Refining an antibody against yeast LST7

The target is LST7 from Saccharomyces cerevisiae: MSSTVISLAHFCDKHGPRIISVTQSAEKGTLGEELLVPDYPTESYCESCLLQFPEESTRSMRCFIEDVPFITTQYSSIRYQLLNSIIKRAFSEETMIYDNMPFIFFDDLRGLNLVIGFKLYDENARGNERRYCFILTVDSRSHDDSMKMLSEHWNFIIGGFDKMIAYIKNIHKSEFLGKNKTVENNLETLNNNAFIGSYLRANKSKFGRNLVSLTDDKFLFVRIHKWNSFLLHTVMNENKLP

The starting binder is an antibody Fv: VH: QITLKESGPTLVKPTQTLTLTCTFSGFSLSVSGVAVSWIRQPPGKALEWLASIYWDDSKYNNPSLKSRLTVTKDTSKNQVVLTMTNMDPVDTATYYCARLEDYTYFDSWGQGTLVTVSS VL: DIQMTQSPSSLSTSVGDRVTITCRASQGISSYLAWYQQKPGKAPKLLIYDASSLESGVASRFSGSGSGTDFTFTISSLQPEDVATYFCQQFYSYPRTFGQGTKLEIK

In silico complex, binder last:
């Protein structure tokens, strides 16, 4: 069974590396219900770590492309330990610059992983920024087969991740500029240097924000799910091109 | 091609219960974020959303009618059923079912069925 | 509940004129607004989604703009086939709510 997956992860100020979402496929012609996670405990997830769909109770998304089910969840009971190991490696890499430059790593434990990191401004975060990455994981029996698949789809995968990252950065930039204008106006209104300094420090002690909040896009993870499902389907079904 | 069709009685007496069936094709309620919704329109008046039922059986009813509405689905038959109790002449309207995709707006509508409530 | 207020309630104008309809939400709804056209005896038809995005197959003379609480629907040059009632609808939250409609007629 091929276990090629796409993940979105971040580095949480409280929890370190955490998976936000993972998109996986199931067998063609099935509903993929073994991958659905209708409920799981969220008490240990902070606001910045949670996968957030438009309806509060929703924990999974499913779509179908040519009868292949694609499922996005925050938790993967099948790949839990593998994905945790992958993101710990990815966020510890000194060469990851978080400027959309891809890098790869391979070993027998983690398989072949293509990683693209990016940053978003968050005044509530340590250092005023949040670090994210998209990861394509190719778990094949052969390193040569994995590298062949990756090399054949390199430009497609990187272009696909770049498009989604550009979308996220663009809508975050629009939301950030709107909030900065409001903050600037509020600071001008208050015009109190000692009070303003204390107020700003109190705001910076607040918890980090969810990616939906940072972008003001309630449907963001629906878009990520559909886009990642499309990318996976294309990579997995190249041999079925007409 | 996506189609939806409403079926059920066109005349109902006051206090009776209305049951309408939406039969659809061209999409599935197994897809996340997909719902079938019921909307009504009294003659010459605004549209009023009644209820939505999602792929995962999540249900939303208009609070102003909450105790009167029941919505159920049969995903294998591509059907959604609306039940509305204690009908009154003010409930006379054209009733539509519509598809909602990705938790958004109503992108496909049935033709509607006029339900008249009178003695 | 989010109330949607449309203005005007009816409008009579000439072929070729620019038509403007406004919709105001009782609270911020970001860009989660749709516009529908409904011809007599027919079901509503989606024209605009996400406040400003044109649905496939819809004529380019239709457009939408706005975010937050104030939204505008425009027909750049009115055509005879555009006689209909137009509704806005928010999809920010449940209950989904519609504007009361704007009936557009030709003089």
């Amino acid at each position: 069974m091929s276990s090629t997956v796409i993940s979105l992860a971040h580095f949480c100020d409280k929890h370190g590396p955490r998976i936000i979402s993972v998109t996986q496929s199931a067998e063609k012609g099935t509903l993929g219900e073994e991958l659905l996670v209708p409920d799981y405990p969220t008490e240990s997830y902070c606001e910045s770590c949670l996968l957030q769909f438009p309806e509060e109770s929703t924990r999974s998304m499913r779509c179908f492309i040519e009868d292949v089910p694609f499922i996005t969840t925050q938790y993967s009971s099948i790949r839990y330990q593998l994905l945790n190991s992958i993101i710990k490696r990815a966020f510890s890499e000194e060469t990851m610059i978080y400027d959309n430059m891809p890098f790869i790593f391979f070993d027998d434990l983690r398989g072949l992983n293509l990683v693209i990191g990016f940053k978003l401004y968050d005044e509530n975060a340590r250092g005023n920024e949040r670090r994210y990455c998209f990861i394509l994981t190719v778990d094949s029996r052969s390193h040569d087969d994995s590298m062949k698949m990756l090399s054949e789809h390199w430009n497609f995968i990187i272009g696909g991740f770049d498009k989604m990252i550009a979308y996220i950065k663009n809508i975050h930039k629009s939301e950030f500029l709107g909030k900065n204008k409001t903050v600037e106006n509020n600071l001008e209104t208050l015009n109190n240097n000692a009070f303003i300094g204390s107020y700003l420090r109190a705001n910076k002690s607040k918890f980090g924000r969810n990616l939906v909040s940072l972008t003001d896009d309630k449907f963001l993870f629906v878009r990520i799910h559909k886009w990642n499902s499309f990318l996976l389907h294309t990579v997995m079904n190249e041999n079925k091109l007409p | 091609q996506i189609t939806l069709k409403e079926s059920g009685p066109t005349l109902v007496k006051p206090t009776q219960t209305l049951t309408l069936t939406c039969t659809f094709s061209g999409f599935s309620l197994s897809v996340s974020g997909v719902a079938v919704s019921w909307i009504r329109q009294p003659p010459g008046k605004a549209l009023e959303w009644l209820a939505s039922i999602y792929w995962d059986d999540s249900k939303y009813n208009n609070p102003s009618l909450k105790s009167r509405l029941t919505v159920t689905k049969d995903t294998s038959k591509n059907q959604v059923v609306l039940t509305m109790t204690n009908m009154d002449p003010v409930d006379t309207a054209t009733y539509y079912c519509a598809r909602l995709e990705d938790y958004t707006y109503f992108d496909s509508w049935g033709q509607g069925t006029l339900v008249t409530v009178s003695s | 509940d989010i109330q949607m207020t449309q203005s005007p309630s009816s409008l009579s104008t000439s072929v070729g004129d620019r038509v403007t309809i406004t919709c105001r939400a009782s609270q911020g709804i970001s860009s989660y607004l749709a516009w529908y056209q409904q011809k007599p005896g027919k079901a509503p038809k989606l024209l605009i989604y996400d406040a400003s995005s044109l649905e496939s197959g819809v004529a380019s003379r239709f457009s939408g703009s706005g975010s937050g609480t104030d939204f505008t629907f425009t027909i750049s040059s009115l055509q005879p086939e555009d006689v209909a009632t137009y509704f806005c609808q928010q999809f920010y939250s449940y209950p989904r709510t519609f504007g009361q409609g704007t009936k557009l007629e030709i003089k």

The site on LST7 spans a loop around E55, a strand from M61 to F64, and a loop from D216 to F219 leading into a helix bearing V222, R223 and K226. Antibody residues are marked heavy or light and numbered sequentially along each chain; unmarked residues belong to LST7. All structures and outcomes here come from computation, not experiment.

Round 1 tries heavy V31→T, heavy D56→N and heavy S58→D. The valine rests on F64, while the other two graze T58 and S57, respectively. Is the set beneficial, detrimental or neutral?

Result: Probably detrimental in the model. Heavy T31 moves to C63 and heavy D58 hydrogen-bonds to S57, but the antibody shifts. Heavy Y60 lets go of E55 and heavy Y103 loses its bond to T58, which may outweigh the gain. The starting design remains the current lead.

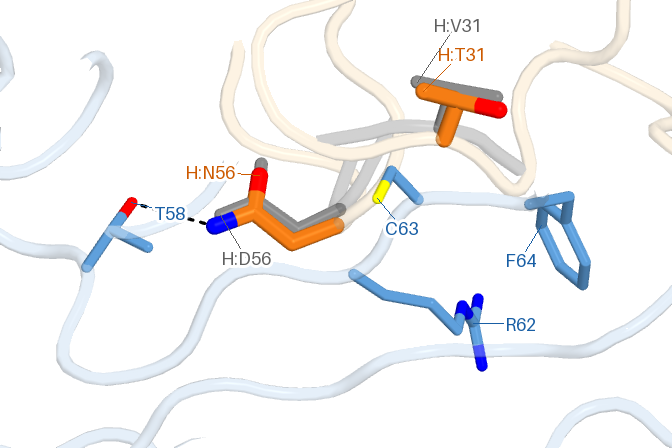
Heavy V31→T and heavy D56→N near T58, R62, C63 and F64, with old side chains gray, new ones orange and target residues blue. Only one of the repeated predictions is pictured each time, with dashes for its possible hydrogen bonds; only those that persist from model to model count as bonds in the text.

Round 2 combines heavy V31→T, beside F64, with heavy A35→Y and light D50→E, where neither original residue makes steady contact. Does this variant hold onto LST7 as well as before?

Result: No, it is predicted to hold on far less well. No reliable pose emerges, so contacts cannot explain the drop, though the bulky tyrosine may crowd the antibody's own loops.

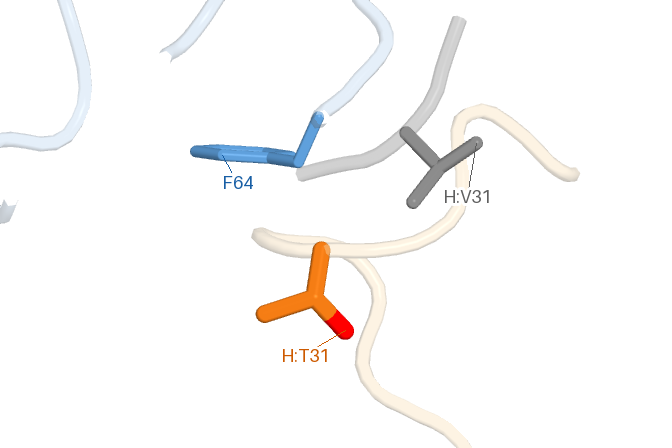
Heavy V31→T near F64, with the old binder laid onto the new pose.

Round 3 joins heavy V31→T and light D50→E with light Y32→A. That tyrosine lies against K218 and F219 and hydrogen-bonds to the K218 backbone. Do these substitutions raise binding?

Result: They don't; they lower predicted binding. Light E50 forms a salt bridge with R223, but light A32 only brushes F219 and heavy Y60 loses its bond to E55. Removing the ring and its hydroxyl is the likely cost.

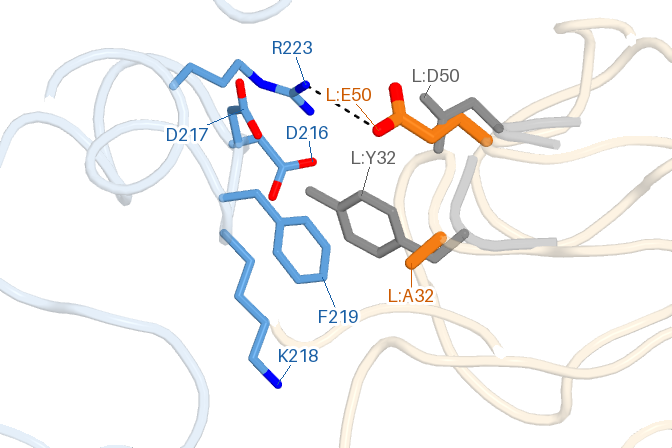
Light Y32→A and light D50→E with the D216 to F219 loop and R223.

Round 4 tests heavy S30→L, heavy V31→T, heavy A35→S, heavy N61→Y and light D50→E. Heavy S30 and heavy V31 touch F64, the serine also bonding to R62 through its backbone; the others have no lasting contact. How does this compare with the current lead?

Result: It is predicted to do better and becomes the current lead. Heavy L30 keeps the serine's contacts, heavy T31 meets C63, and light E50 pairs with R223. Leucine may suit the F64 ring, and glutamate reaches farther than aspartate, but no substitution can be credited alone.

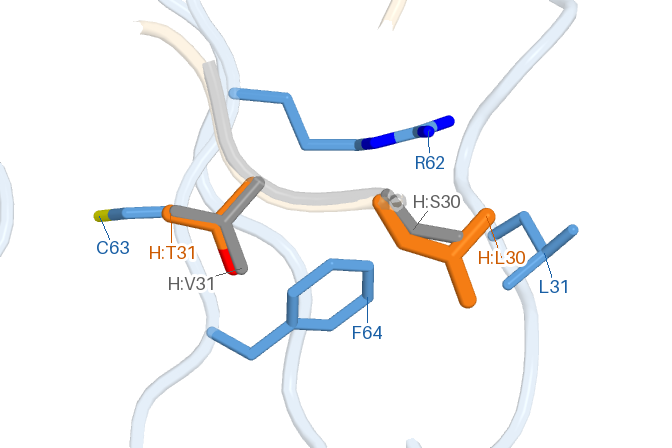
Heavy S30→L and heavy V31→T among L31, R62, C63 and F64.

Round 5 makes heavy S37→G, heavy D57→R and heavy S108→Y, all at positions without steady target contact. Which label fits: beneficial, detrimental or neutral?

Result: Strongly detrimental, by prediction. The pose is too uncertain to read. One possibility is that the flexible glycine weakens the support beneath the binding loops.

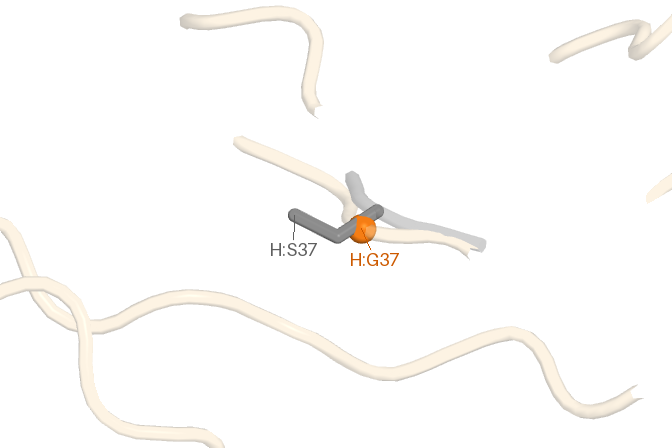
Heavy S37→G, with the old binder laid onto the new pose and no target residue close enough to draw.

Round 6 retries heavy D57→R and heavy S108→Y with heavy S52→L, replacing another serine that does not engage LST7. Is the grip as good as the current lead's?

Result: No, the modelled grip is weaker. None of the new side chains settles on the target. Light Y94 leaves E55, yet contacts with K226, F219 and D216 appear elsewhere, so the cause is unclear.

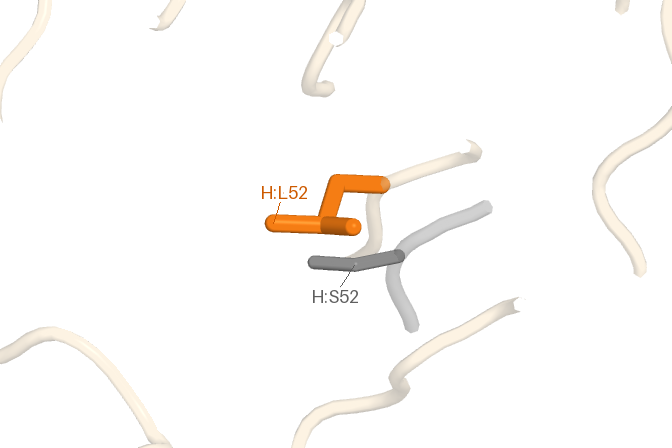
Heavy S52→L, with no target residue close enough to draw.

Round 7 introduces heavy L30→R and heavy T104→Q. The leucine touches F64 and bonds to R62 through its backbone; the threonine sits against F219. Does the pair raise binding?

Result: It does in the prediction, and both are carried forward. Each position keeps those contacts, while heavy E101 gains a salt bridge to K226, heavy Y103 reaches F219 and light Y32 bonds to the D216 backbone. The same gains appear in round 6, so they cannot be the whole explanation.

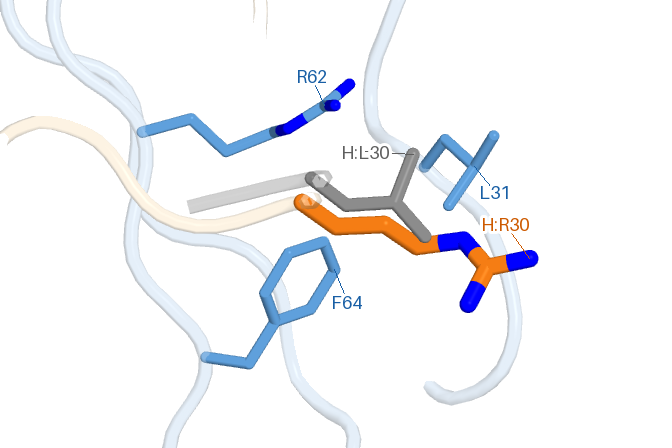
Heavy L30→R beside L31, R62 and F64.

Round 8 tries heavy Y60→R and heavy E101→Q. The tyrosine leans on E55 and hydrogen-bonds to it, while the glutamate pairs with K226. How does the variant measure up?

Result: It is expected to roughly match the current lead, which stays. Heavy R60 forms a salt bridge with E55, while heavy Q101 only skims K226. One charge pair may simply offset the loss of the other.

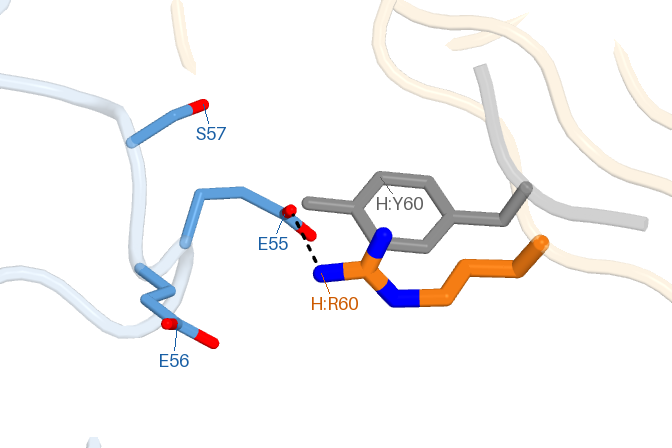
Heavy Y60→R near E55, E56 and S57.

Round 9 makes heavy S58→K and light S30→N. The first serine hydrogen-bonds to S57, and the second just reaches D216. Is this beneficial, detrimental or neutral?

Result: Beneficial, as computed, making this the current lead. Light N30 hydrogen-bonds to both the side chain and backbone of D216, though light Y32 loses its bond there. Heavy K58 gives up S57 and grazes E55. The longer amide and a positive charge near E55 could both help.

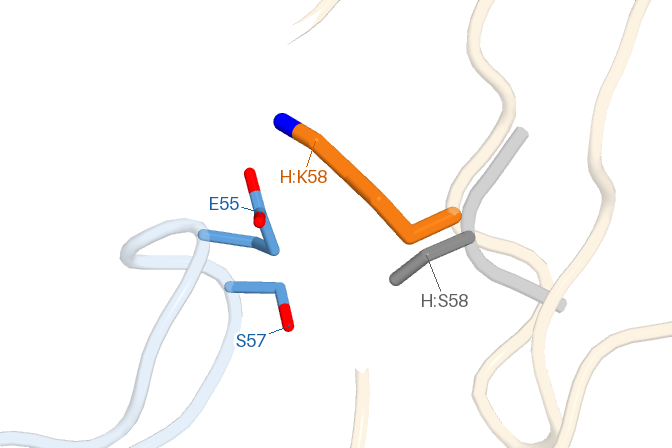
Heavy S58→K with E55 and S57.

Round 10 tests heavy Q104→T alone, restoring the original residue where glutamine touches F219. Does the antibody still hold on as well?

Result: Yes, about as well in the model, and the current lead keeps glutamine. Threonine also rests on F219. The tie hints that heavy R30 matters more to the gain in round 7, although the background now differs.

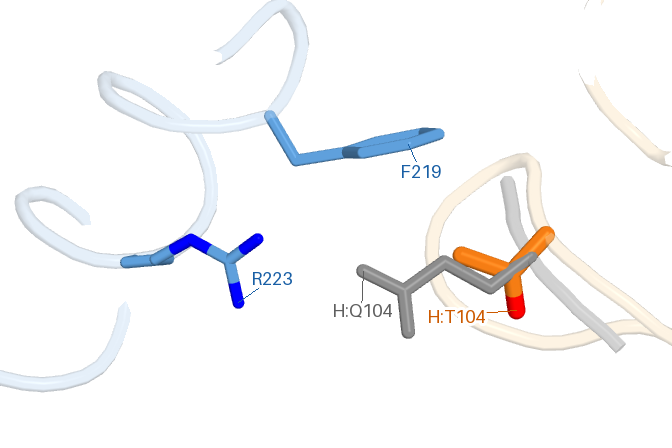
Heavy Q104→T beside F219 and R223.

Round 11 pairs heavy K59→T with heavy Y60→R. The lysine has no stable target contact, while the tyrosine lies against E55 and bonds to its backbone. Does binding rise?

Result: It doesn't; predicted binding falls. Heavy R60 again pairs with E55, but light R96 loses its own salt bridge there, light Y94 leaves E55 and heavy Y103 leaves F219. The arginine may compete for a glutamate that already has partners, which would fit its bringing no net gain in round 8 either.

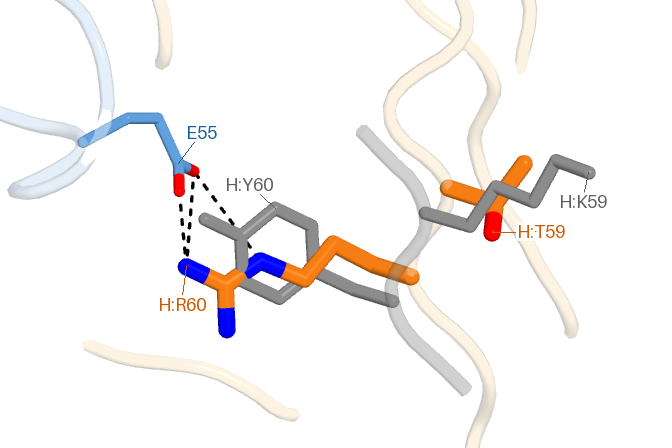
Heavy Y60→R and heavy K59→T near E55.

Round 12 combines heavy D56→E, heavy K59→T and heavy S108→Y. The aspartate brushes S57 and T58, and the other two lack steady contact. How does this fare against the current lead?

Result: It is predicted to do slightly better and takes over. Heavy E56 grazes T58 and S60, and the other two still make no firm contact. Elsewhere, heavy R30 trades packing on L31 for a salt bridge with D67, so the small benefit may be indirect.

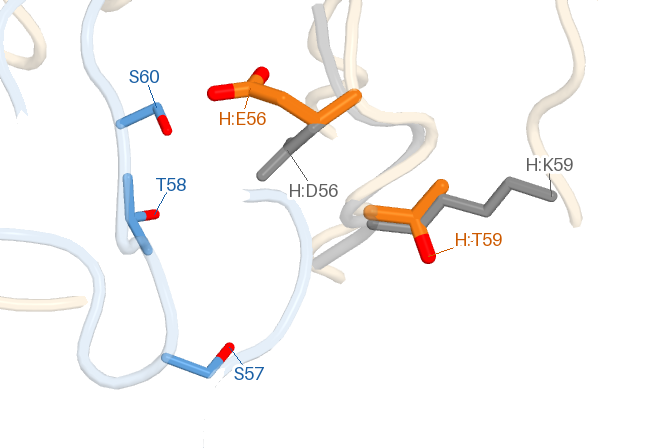
Heavy D56→E and heavy K59→T with S57, T58 and S60.

Round 13 makes heavy Q104→I, replacing the amide against F219 with a branched hydrocarbon. Would you label it beneficial, detrimental or neutral?

Result: Detrimental, with a large predicted drop. Isoleucine still touches F219, while heavy R30 loses D67 and some packing is gained elsewhere. These contacts hardly explain so large a fall. With charged R223 nearby, the spot may need the polar group that both threonine and glutamine offer.

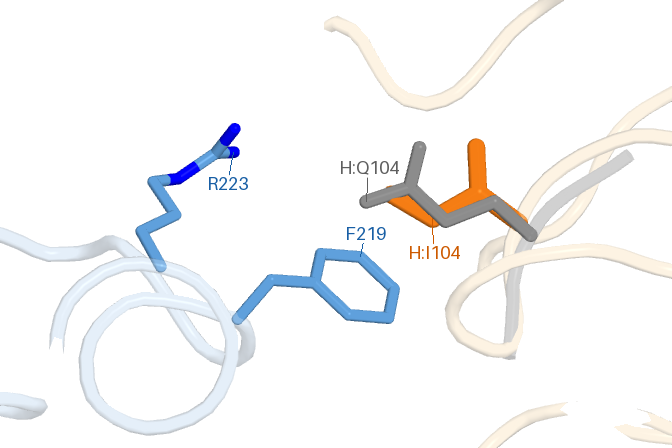
Heavy Q104→I beside F219 and R223.

Round 14 makes heavy Q104→Y, putting an aromatic ring where glutamine meets F219. Does this variant hold on as well as before?

Result: No, its computed hold is far weaker. Tyrosine keeps the F219 contact and hydrogen-bonds to R223, but heavy E101 loses its salt bridge to K226, heavy D102 its packing there, and heavy Y60 its bond to E55. The ring is probably too bulky to fit without disturbing its loop.

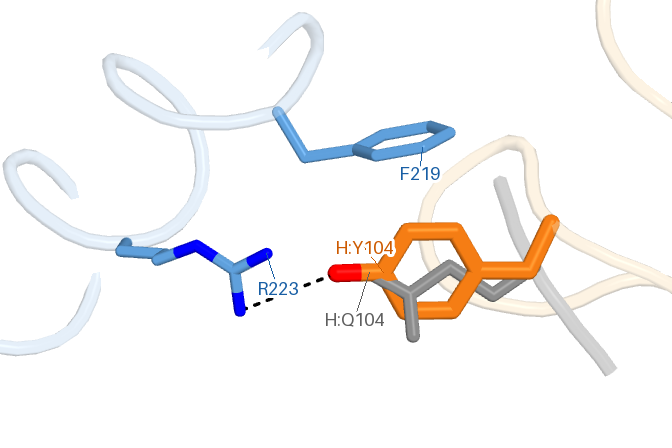
Heavy Q104→Y beside F219 and R223.

The best design overall comes from round 12 and is predicted to bind far better than the start: VH: QITLKESGPTLVKPTQTLTLTCTFSGFSLRTSGVSVSWIRQPPGKALEWLASIYWEDKTYYNPSLKSRLTVTKDTSKNQVVLTMTNMDPVDTATYYCARLEDYQYFDYWGQGTLVTVSS VL: DIQMTQSPSSLSTSVGDRVTITCRASQGINSYLAWYQQKPGKAPKLLIYEASSLESGVASRFSGSGSGTDFTFTISSLQPEDVATYFCQQFYSYPRTFGQGTKLEIK

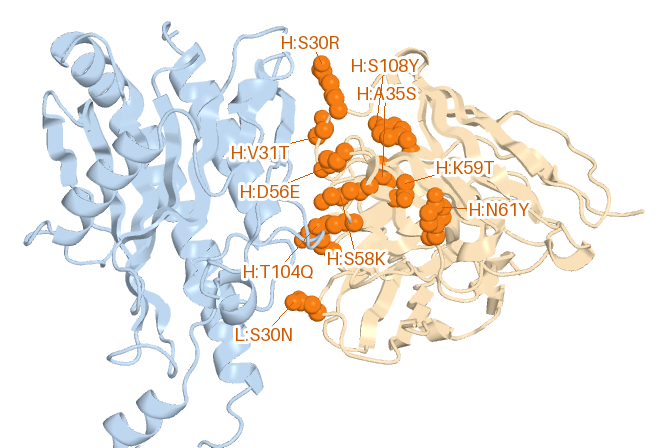
The final complex, with LST7 pale blue, the antibody pale orange and side chains that differ from the start as orange spheres.

The predictions favor a binder that surrounds F219 with aromatic rings, here light Y32, light F91 and heavy Y103, plus a modestly sized polar residue, glutamine or threonine, at heavy 104. Acidic side chains suit the basic helix: light E50 for R223, and heavy E101 and heavy D102 for K226. Heavy R30 and heavy S32 hold the strand through backbone hydrogen bonds to R62, with the arginine also reaching F64 and D67. Heavy Y60 offers E55 both packing and a hydrogen bond, and light N30 offers D216 an amide.

The predictions most clearly disfavor isoleucine or tyrosine at heavy 104. Grouped substitutions also caution, less directly, against trimming light Y32, putting arginine at heavy 57 or heavy 60, adding bulk at heavy 35 or heavy 52, or placing glycine at heavy 37. A new hydrogen bond or salt bridge should always be weighed against the contacts it displaces.